A nanobody against the transcriptional regulator CmtR

The target is CmtR, a bacterial transcriptional regulator of the helix-turn-helix type, and the binder is a nanobody of 117 residues.

Target sequence: METYQDGALDALGDPTRRAIFERLGRGPCAVGELAAELPVSRPAVSQHLRVLKQAGLVLDEAIGTRRIYRLDPNGIDALRGYFTRFWTTAMSSFRDRAEAAARAGQTLSIETHSGTTTSEEKS

Starting design: EVQLVESGGGLVQPGRSLTLSCAASGSISILYIMGWYRQAPGKQRELVAAIDEDRTKYADSVKGRFTISRDNAKNSIYLQMNSLRPEDTALYYCARIDFLDLSYPYWGQGTQVTVSS

Backbone model:
Amino acid sequence: METYQDGALDALGDPTRRAIFERLGRGPCAVGELAAELPVSRPAVSQHLRVLKQAGLVLDEAIGTRRIYRLDPNGIDALRGYFTRFWTTAMSSFRDRAEAAARAGQTLSIETHSGTTTSEEKS
Amino acid sequence: EVQLVESGGGLVQPGRSLTLSCAASGSISILYIMGWYRQAPGKQRELVAAIDEDRTKYADSVKGRFTISRDNAKNSIYLQMNSLRPEDTALYYCARIDFLDLSYPYWGQGTQVTVSS
Repeated sequence: METYQDGALDALGDPTRRAIFERLGRGPCAVGELAAELPVSRPAVSQHLRVLKQAGLVLDEAIGTRRIYRLDPNGIDALRGYFTRFWTTAMSSFRDRAEAAARAGQTLSIETHSGTTTSEEKS
Repeated sequence: EVQLVESGGGLVQPGRSLTLSCAASGSISILYIMGWYRQAPGKQRELVAAIDEDRTKYADSVKGRFTISRDNAKNSIYLQMNSLRPEDTALYYCARIDFLDLSYPYWGQGTQVTVSS
């Protein structure tokens, strides 16, 4: 069954929506400001904000002639609750990944290591 | 990609204090855990302290002596190290881990802390 956390994680799977979400983490912002700061058209920013709002991650309010978006505190709390289950795994991963990165001489490889580990991390 | 630059290491006498800084080229809030790790010669890299928006965690060996803190406006974290001991001697690394991709933290180059008479 799909849960609130599944909807929020799906919404943050898109790189553009993630960039918008992270920008709002620095403070409230209008659509025009987001479009100016990101390589995304104004209509696309609006569509992404709609998805984020439907996922419970952002709120908006009208201030004068502008619509200001901000992170939804309830959505943030839900994400943090989800991330709490992975805290211990994240800390353990630093050791293993640090040793692998040191041997390989690099600090990244997203596409080869993180694939299907989320369900295992709960136990 | 984020770049992490550590500073503040040096040679100090036992019992003294030192503050490490780590400046990130990108966000350190919301979706990230920031941490300090250390590696002494011949030993594995170990967690020293970690921080996210709400929580801190410390290795048992440093509890009560070290304090991690953050400044989101400067995208920086700090490690206040008090009552330093020779066994704290190590190369100290700043790390950023992405909650949504737990596989690979980004690492800085490290700053050397040497505690010796």

The starting design has no well-defined seat on the target, so none of its side chains can yet be assigned a partner. Every structure and outcome described here comes from computed prediction, not from measurement. Residues are numbered sequentially along each chain, without an antibody numbering scheme, and each candidate is made from the best design so far.

1. The Y104V candidate is assessed first, and its predicted binding is on par with that of the starting design. The substitution replaces an aromatic ring in the binder's CDR3 with a small, branched side chain. Neither version is placed reliably on the target, so contacts cannot explain the tolerance. The starting design is kept.

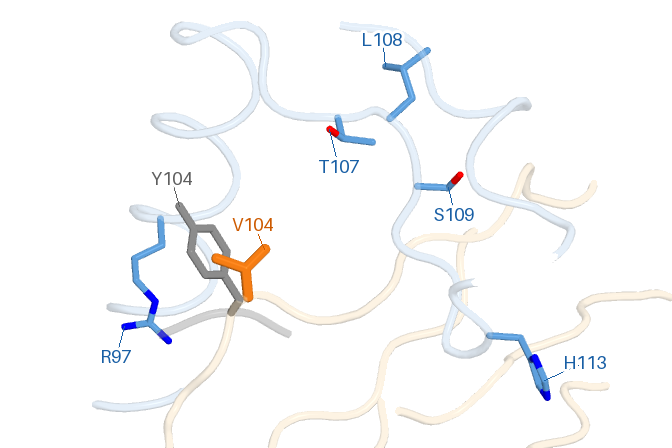
Y104V is shown with the old side chain in gray, the new one in orange, and target residues R97, T107, L108, S109 and H113 in blue. These views use one predicted model apiece and draw its polar contacts as dashes; some don't hold up in repeat predictions, and the text doesn't count them.

2. Together, L31Y and I97Y are predicted to make the binder less potent at binding the target. Aliphatic side chains in CDR1 and CDR3 both give way to larger rings bearing a hydroxyl group. The added bulk may be hard to accommodate, but there is no dependable pose before or after, and neither substitution can be blamed alone. Both are dropped.

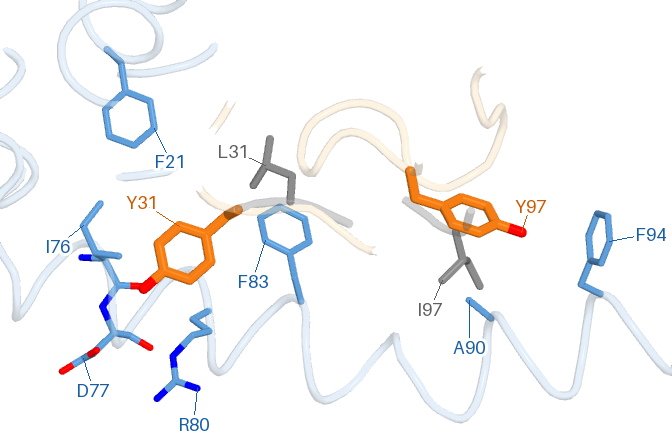
L31Y and I97Y are shown with target residues F21, I76, D77, R80, F83, A90 and F94.

3. If the binder takes on L31Q and R55L, its engagement with the target is expected to be impaired. CDR1 exchanges a hydrophobic side chain for a polar amide, while CDR2 loses a positive charge. The placement remains uncertain, which leaves the cause open, and the starting design stands.

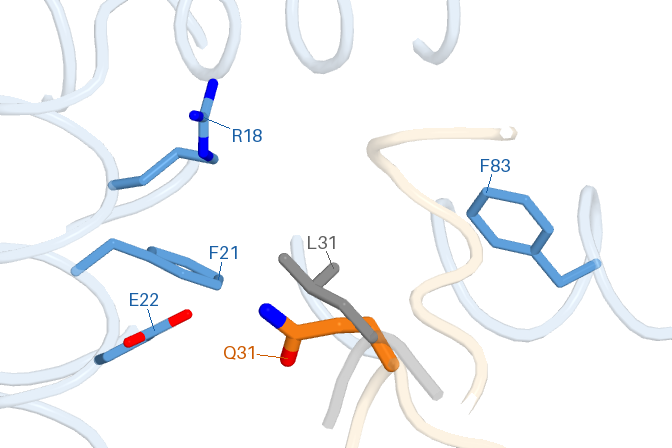
L31Q is shown beside target residues R18, F21, E22 and F83.

4. For the Y104F candidate, computed binding is about level with that of the best design so far. This substitution keeps the ring and removes only its hydroxyl, and again no clear pose emerges. Taken with the valine result, it suggests that the starting design depends on neither feature of this tyrosine. Y104 stays.

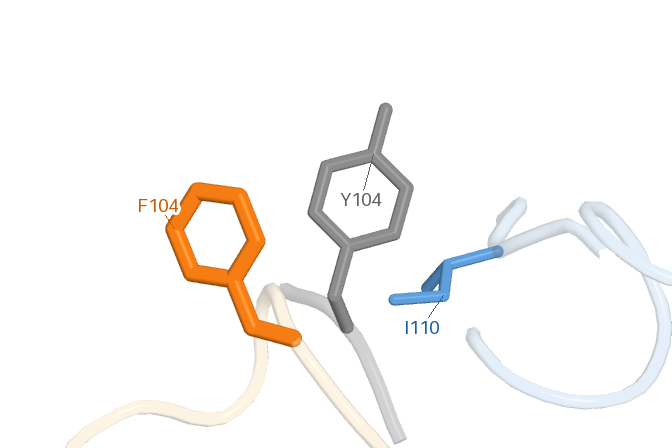
Y104F is shown near target residue I110, with the old binder laid onto the new pose.

5. D101E is predicted to leave the binder about equally potent. The CDR3 side chain keeps its negative charge and grows by a methylene group. The extra reach does not settle the binder on the target, so there are no contacts to interpret, and the substitution is not retained.

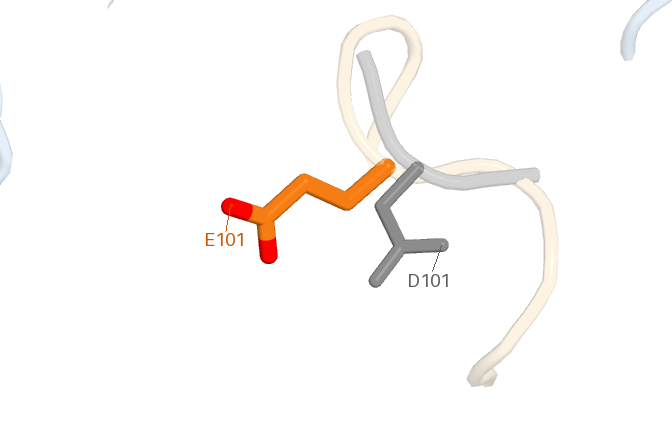
D101E is shown with the old binder laid onto the new pose and no target residue close enough to draw.

6. With F99W, the binder's engagement with the target is expected to be enhanced. A defined pose now appears, in which W99 of CDR3 rests against the target's helical residues F83, F86, W87 and A90. The indole offers more surface than a phenyl ring and plausibly fills this largely aromatic patch well enough to anchor the loop. This candidate becomes the best design so far, and W99 is carried forward.

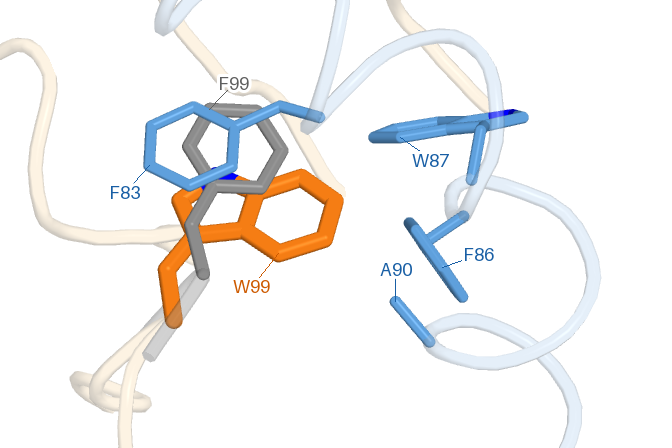
F99W is shown among target residues F83, F86, W87 and A90.

7. The Y32W candidate shows weaker predicted binding than the best design so far. In CDR1, Y32 forms hydrogen bonds with the target's R18 and E22, whereas the tryptophan version has no reliable placement. A tyrosine hydroxyl can both donate and accept hydrogen bonds, which suits neighboring charges of opposite sign. The bulkier indole, whose NH only donates, probably cannot do the same job. Y32 is kept.

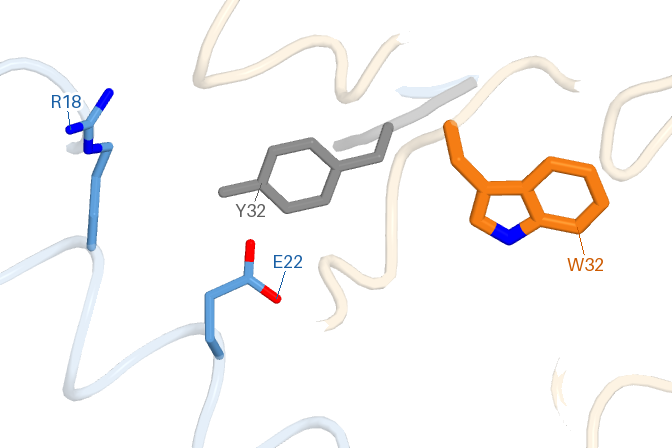
Y32W is shown beside target residues R18 and E22.

8. A50W is predicted to render the binder less potent. A50 in CDR2 makes no consistent contact with the target at this stage, and with tryptophan in its place the pose becomes uncertain. Since the alanine has no steady contact to lose, crowding by the large, rigid ring is a reasonable inference. The substitution is discarded.

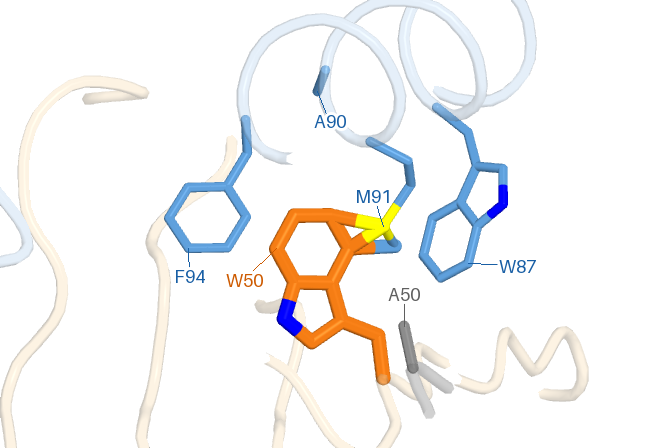
A50W is shown with target residues W87, A90, M91 and F94.

9. If the binder takes on A50M, its modelled engagement with the target is preserved. Methionine reaches the target's W87 and M91, which alanine does not steadily touch, and the binder shifts position. A flexible chain may fit where an indole cannot, with the rearrangement perhaps offsetting the added packing. New contacts need not mean a better design, and A50 remains.

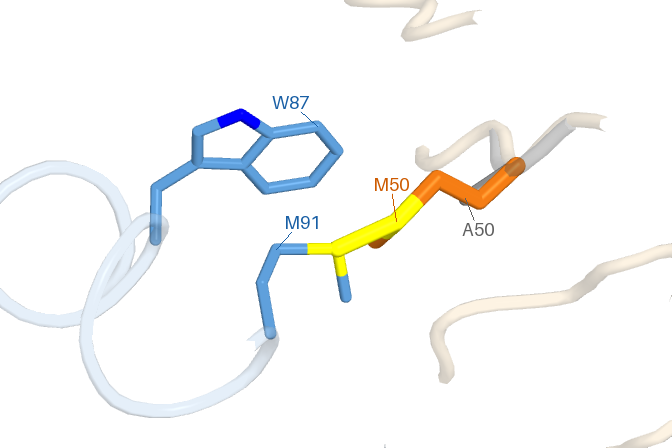
A50M is shown with target residues W87 and M91, the old binder being laid onto the new pose.

10. The candidate carrying I30L and Y32N has weaker computed binding than the best design so far. Beforehand, the binder's I30 lies against target residues F21 and F83, and its Y32 bonds to R18 and E22; afterward, the pose is unresolved. Asparagine may be too short to stand in for tyrosine, which would agree with Y32W in pointing to a need for precise geometry. The altered branching at position 30 could also contribute. Neither change is kept.

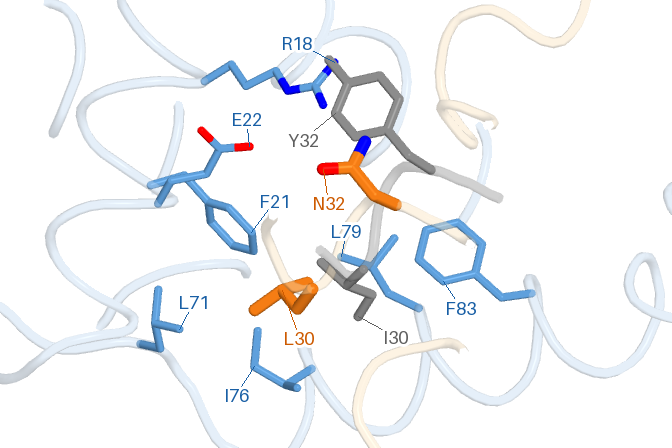
I30L and Y32N are shown with target residues R18, F21, E22, L71, I76, L79 and F83.

11. S103W and Y104F together are predicted to make the binder less potent. In the best design so far, S103 only grazes the target's R97 while Y104 leans on it, and the candidate loses this defined placement. Y104F alone is neutral in the starting design, which casts suspicion on the bulky tryptophan. That comparison lacks W99, however, so it does not settle the matter. The pair is set aside.

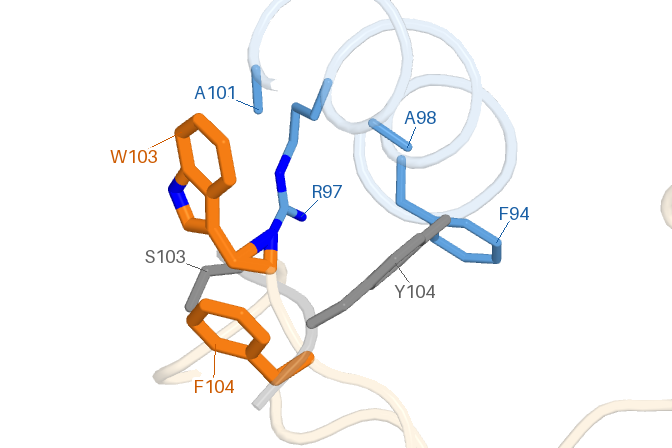
S103W and Y104F are shown near target residues F94, R97, A98 and A101.

12. With L31D, engagement with the target is expected to be severely impaired. The binder's L31 nestles against the target's R18, F21 and E22, while the aspartate version finds no dependable seat. Although R18 and E22 are charged, leucine probably uses their hydrocarbon stems and the F21 ring as a nonpolar surface. A carboxylate would be costly to bury there and could be repelled by E22, despite the nearby arginine. The earlier losses with L31Y and L31Q fit a preference for leucine, though each comes with a second substitution. L31 stays.

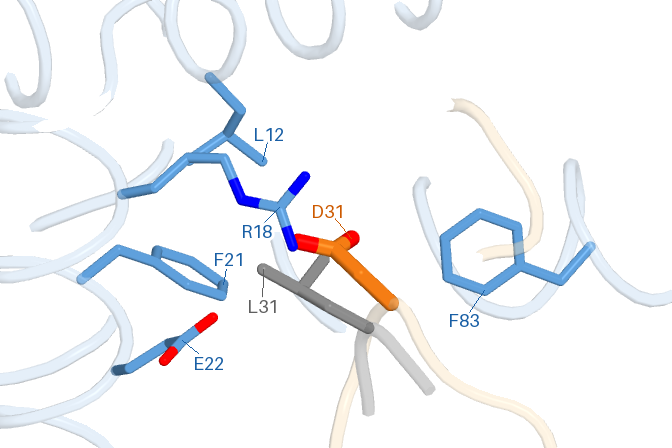
L31D is shown with target residues L12, R18, F21, E22 and F83, the variant being laid onto the earlier design's pose.

13. For the S27N candidate, predicted binding is on par with that of the best design so far. S27 in CDR1 scarcely reaches the target's E22, whereas asparagine forms a hydrogen bond to it. Elsewhere, the binder's Y37 gains contact with the target's A98. The new bond may do little more than replace bonds to water, and the substitution is not carried forward.

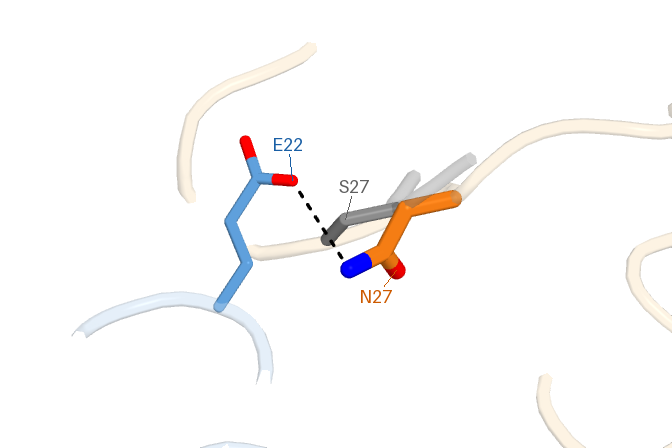
S27N is shown beside target residue E22.

14. R55I combined with S103Y is predicted to lower the binder's potency. R55 in CDR2 hydrogen-bonds to the target's T84 and lies along both T84 and W87, while S103 makes only glancing contact with the target's R97. With both replaced, the pose is no longer clear. Isoleucine lacks arginine's reach and polar tip, but a large ring at position 103 also appears in candidate 11, so either change could be responsible. Both are dropped.

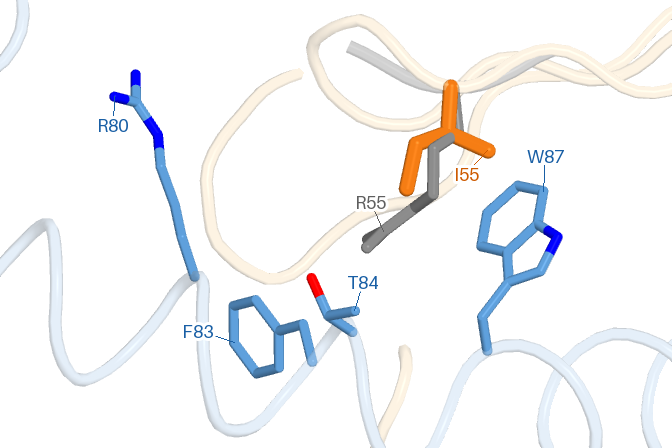
R55I is shown with target residues R80, F83, T84 and W87, the variant being laid onto the earlier design's pose.

15. If the binder takes on K57Y, its engagement with the target is expected to be enhanced. Both lysine and tyrosine at this CDR2 position press against the target's W87 and M91. The ring probably suits these nonpolar partners better, offering a broad face without a charge. The pose also shifts, and the binder's L100 loses its contact with the target's R18, so the effect may not be purely local. Y57 joins W99 in the best design so far.

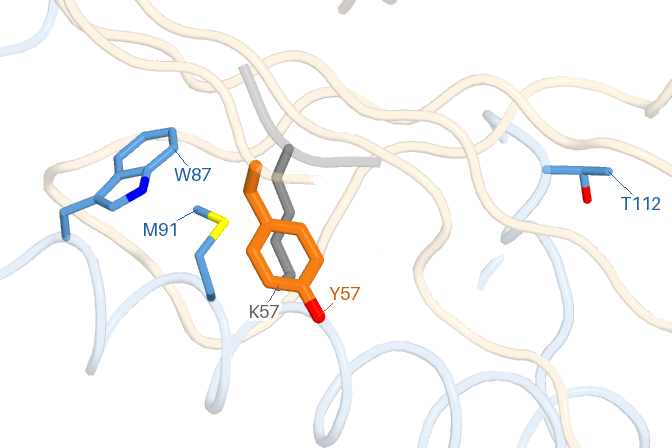
K57Y is shown with target residues W87, M91 and T112.

16. The candidate with D52F and S103D has far stronger predicted binding than the best design so far. In CDR2, D52 sits against the target's W87, and phenylalanine extends that packing to F83, putting a ring in place of a charge beside an aromatic surface. In CDR3, the faint contact of S103 with the target's R97 becomes a salt bridge from D103. Contacts around the target's R80 also rearrange: the binder's E53 now lies against it, while I30 loses its contact and D54 its salt bridge. Both substitutions make chemical sense, but their contributions cannot be separated. Both are kept.

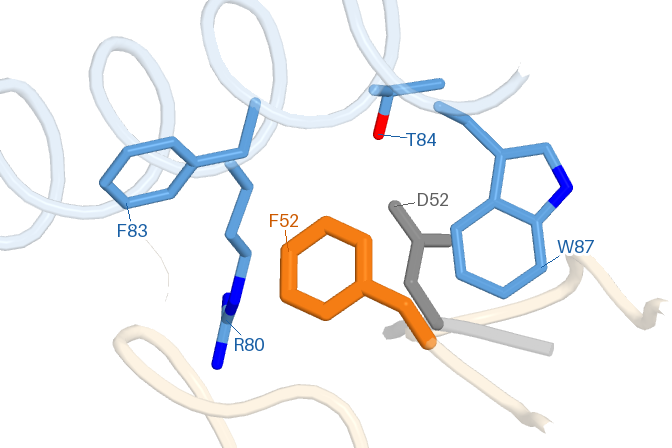
D52F is shown among target residues R80, F83, T84 and W87.

The best design overall is candidate 16, which carries D52F, K57Y, F99W and S103D. It is predicted to bind far better than the starting design, although confidence in its modelled interface is only moderate.

Final design: EVQLVESGGGLVQPGRSLTLSCAASGSISILYIMGWYRQAPGKQRELVAAIFEDRTYYADSVKGRFTISRDNAKNSIYLQMNSLRPEDTALYYCARIDWLDLDYPYWGQGTQVTVSS

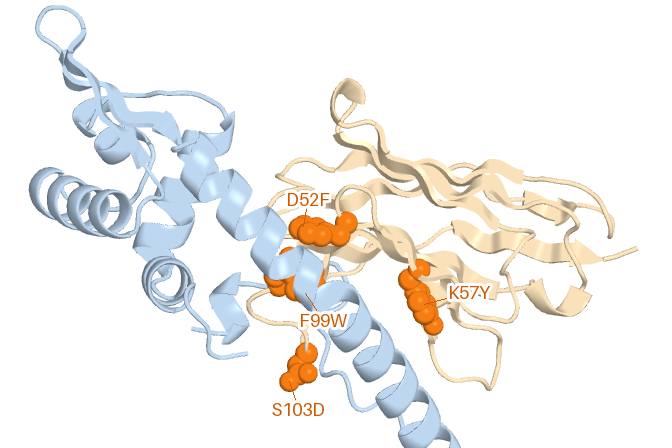
The whole final complex is shown with the target in pale blue, the binder in pale orange, and the side chains that differ from the start as orange spheres.

The predictions favor a binder that covers the target's hydrophobic helical surface, from F83 to F94, with aromatic and aliphatic side chains. Tryptophan at binder position 99 and tyrosine at 57 have the clearest support, since each helps as a single substitution. Phenylalanine at 52 meets the same surface and belongs to a strongly favored pair. In the final model, the binder's I33 and A50 add packing on the target's M91, and its L47, I97 and L102 gather around the target's F94.

Beside this patch, the predictions favor keeping leucine at binder position 31, against the target's F21 and F83, and tyrosine at 32, bonded to the target's R18 and E22. Acidic binder residues meet the surrounding target arginines: E53 pairs with R80, D98 with R18, and D103 with R97. The binder's Q44, Y104, P105 and W107 also contact the target's loop between Q106 and T112, though no candidate establishes the worth of those contacts.

The predictions disfavor aspartate at binder position 31 most strongly, and also tryptophan at 32 or 50. Large rings at 103 and the loss of R55 are suspect, but only from paired substitutions. On this evidence, added aromatic bulk is favored where it faces the target's nonpolar surface and has room to fit, and negative charge where it can reach an arginine without displacing hydrophobic packing.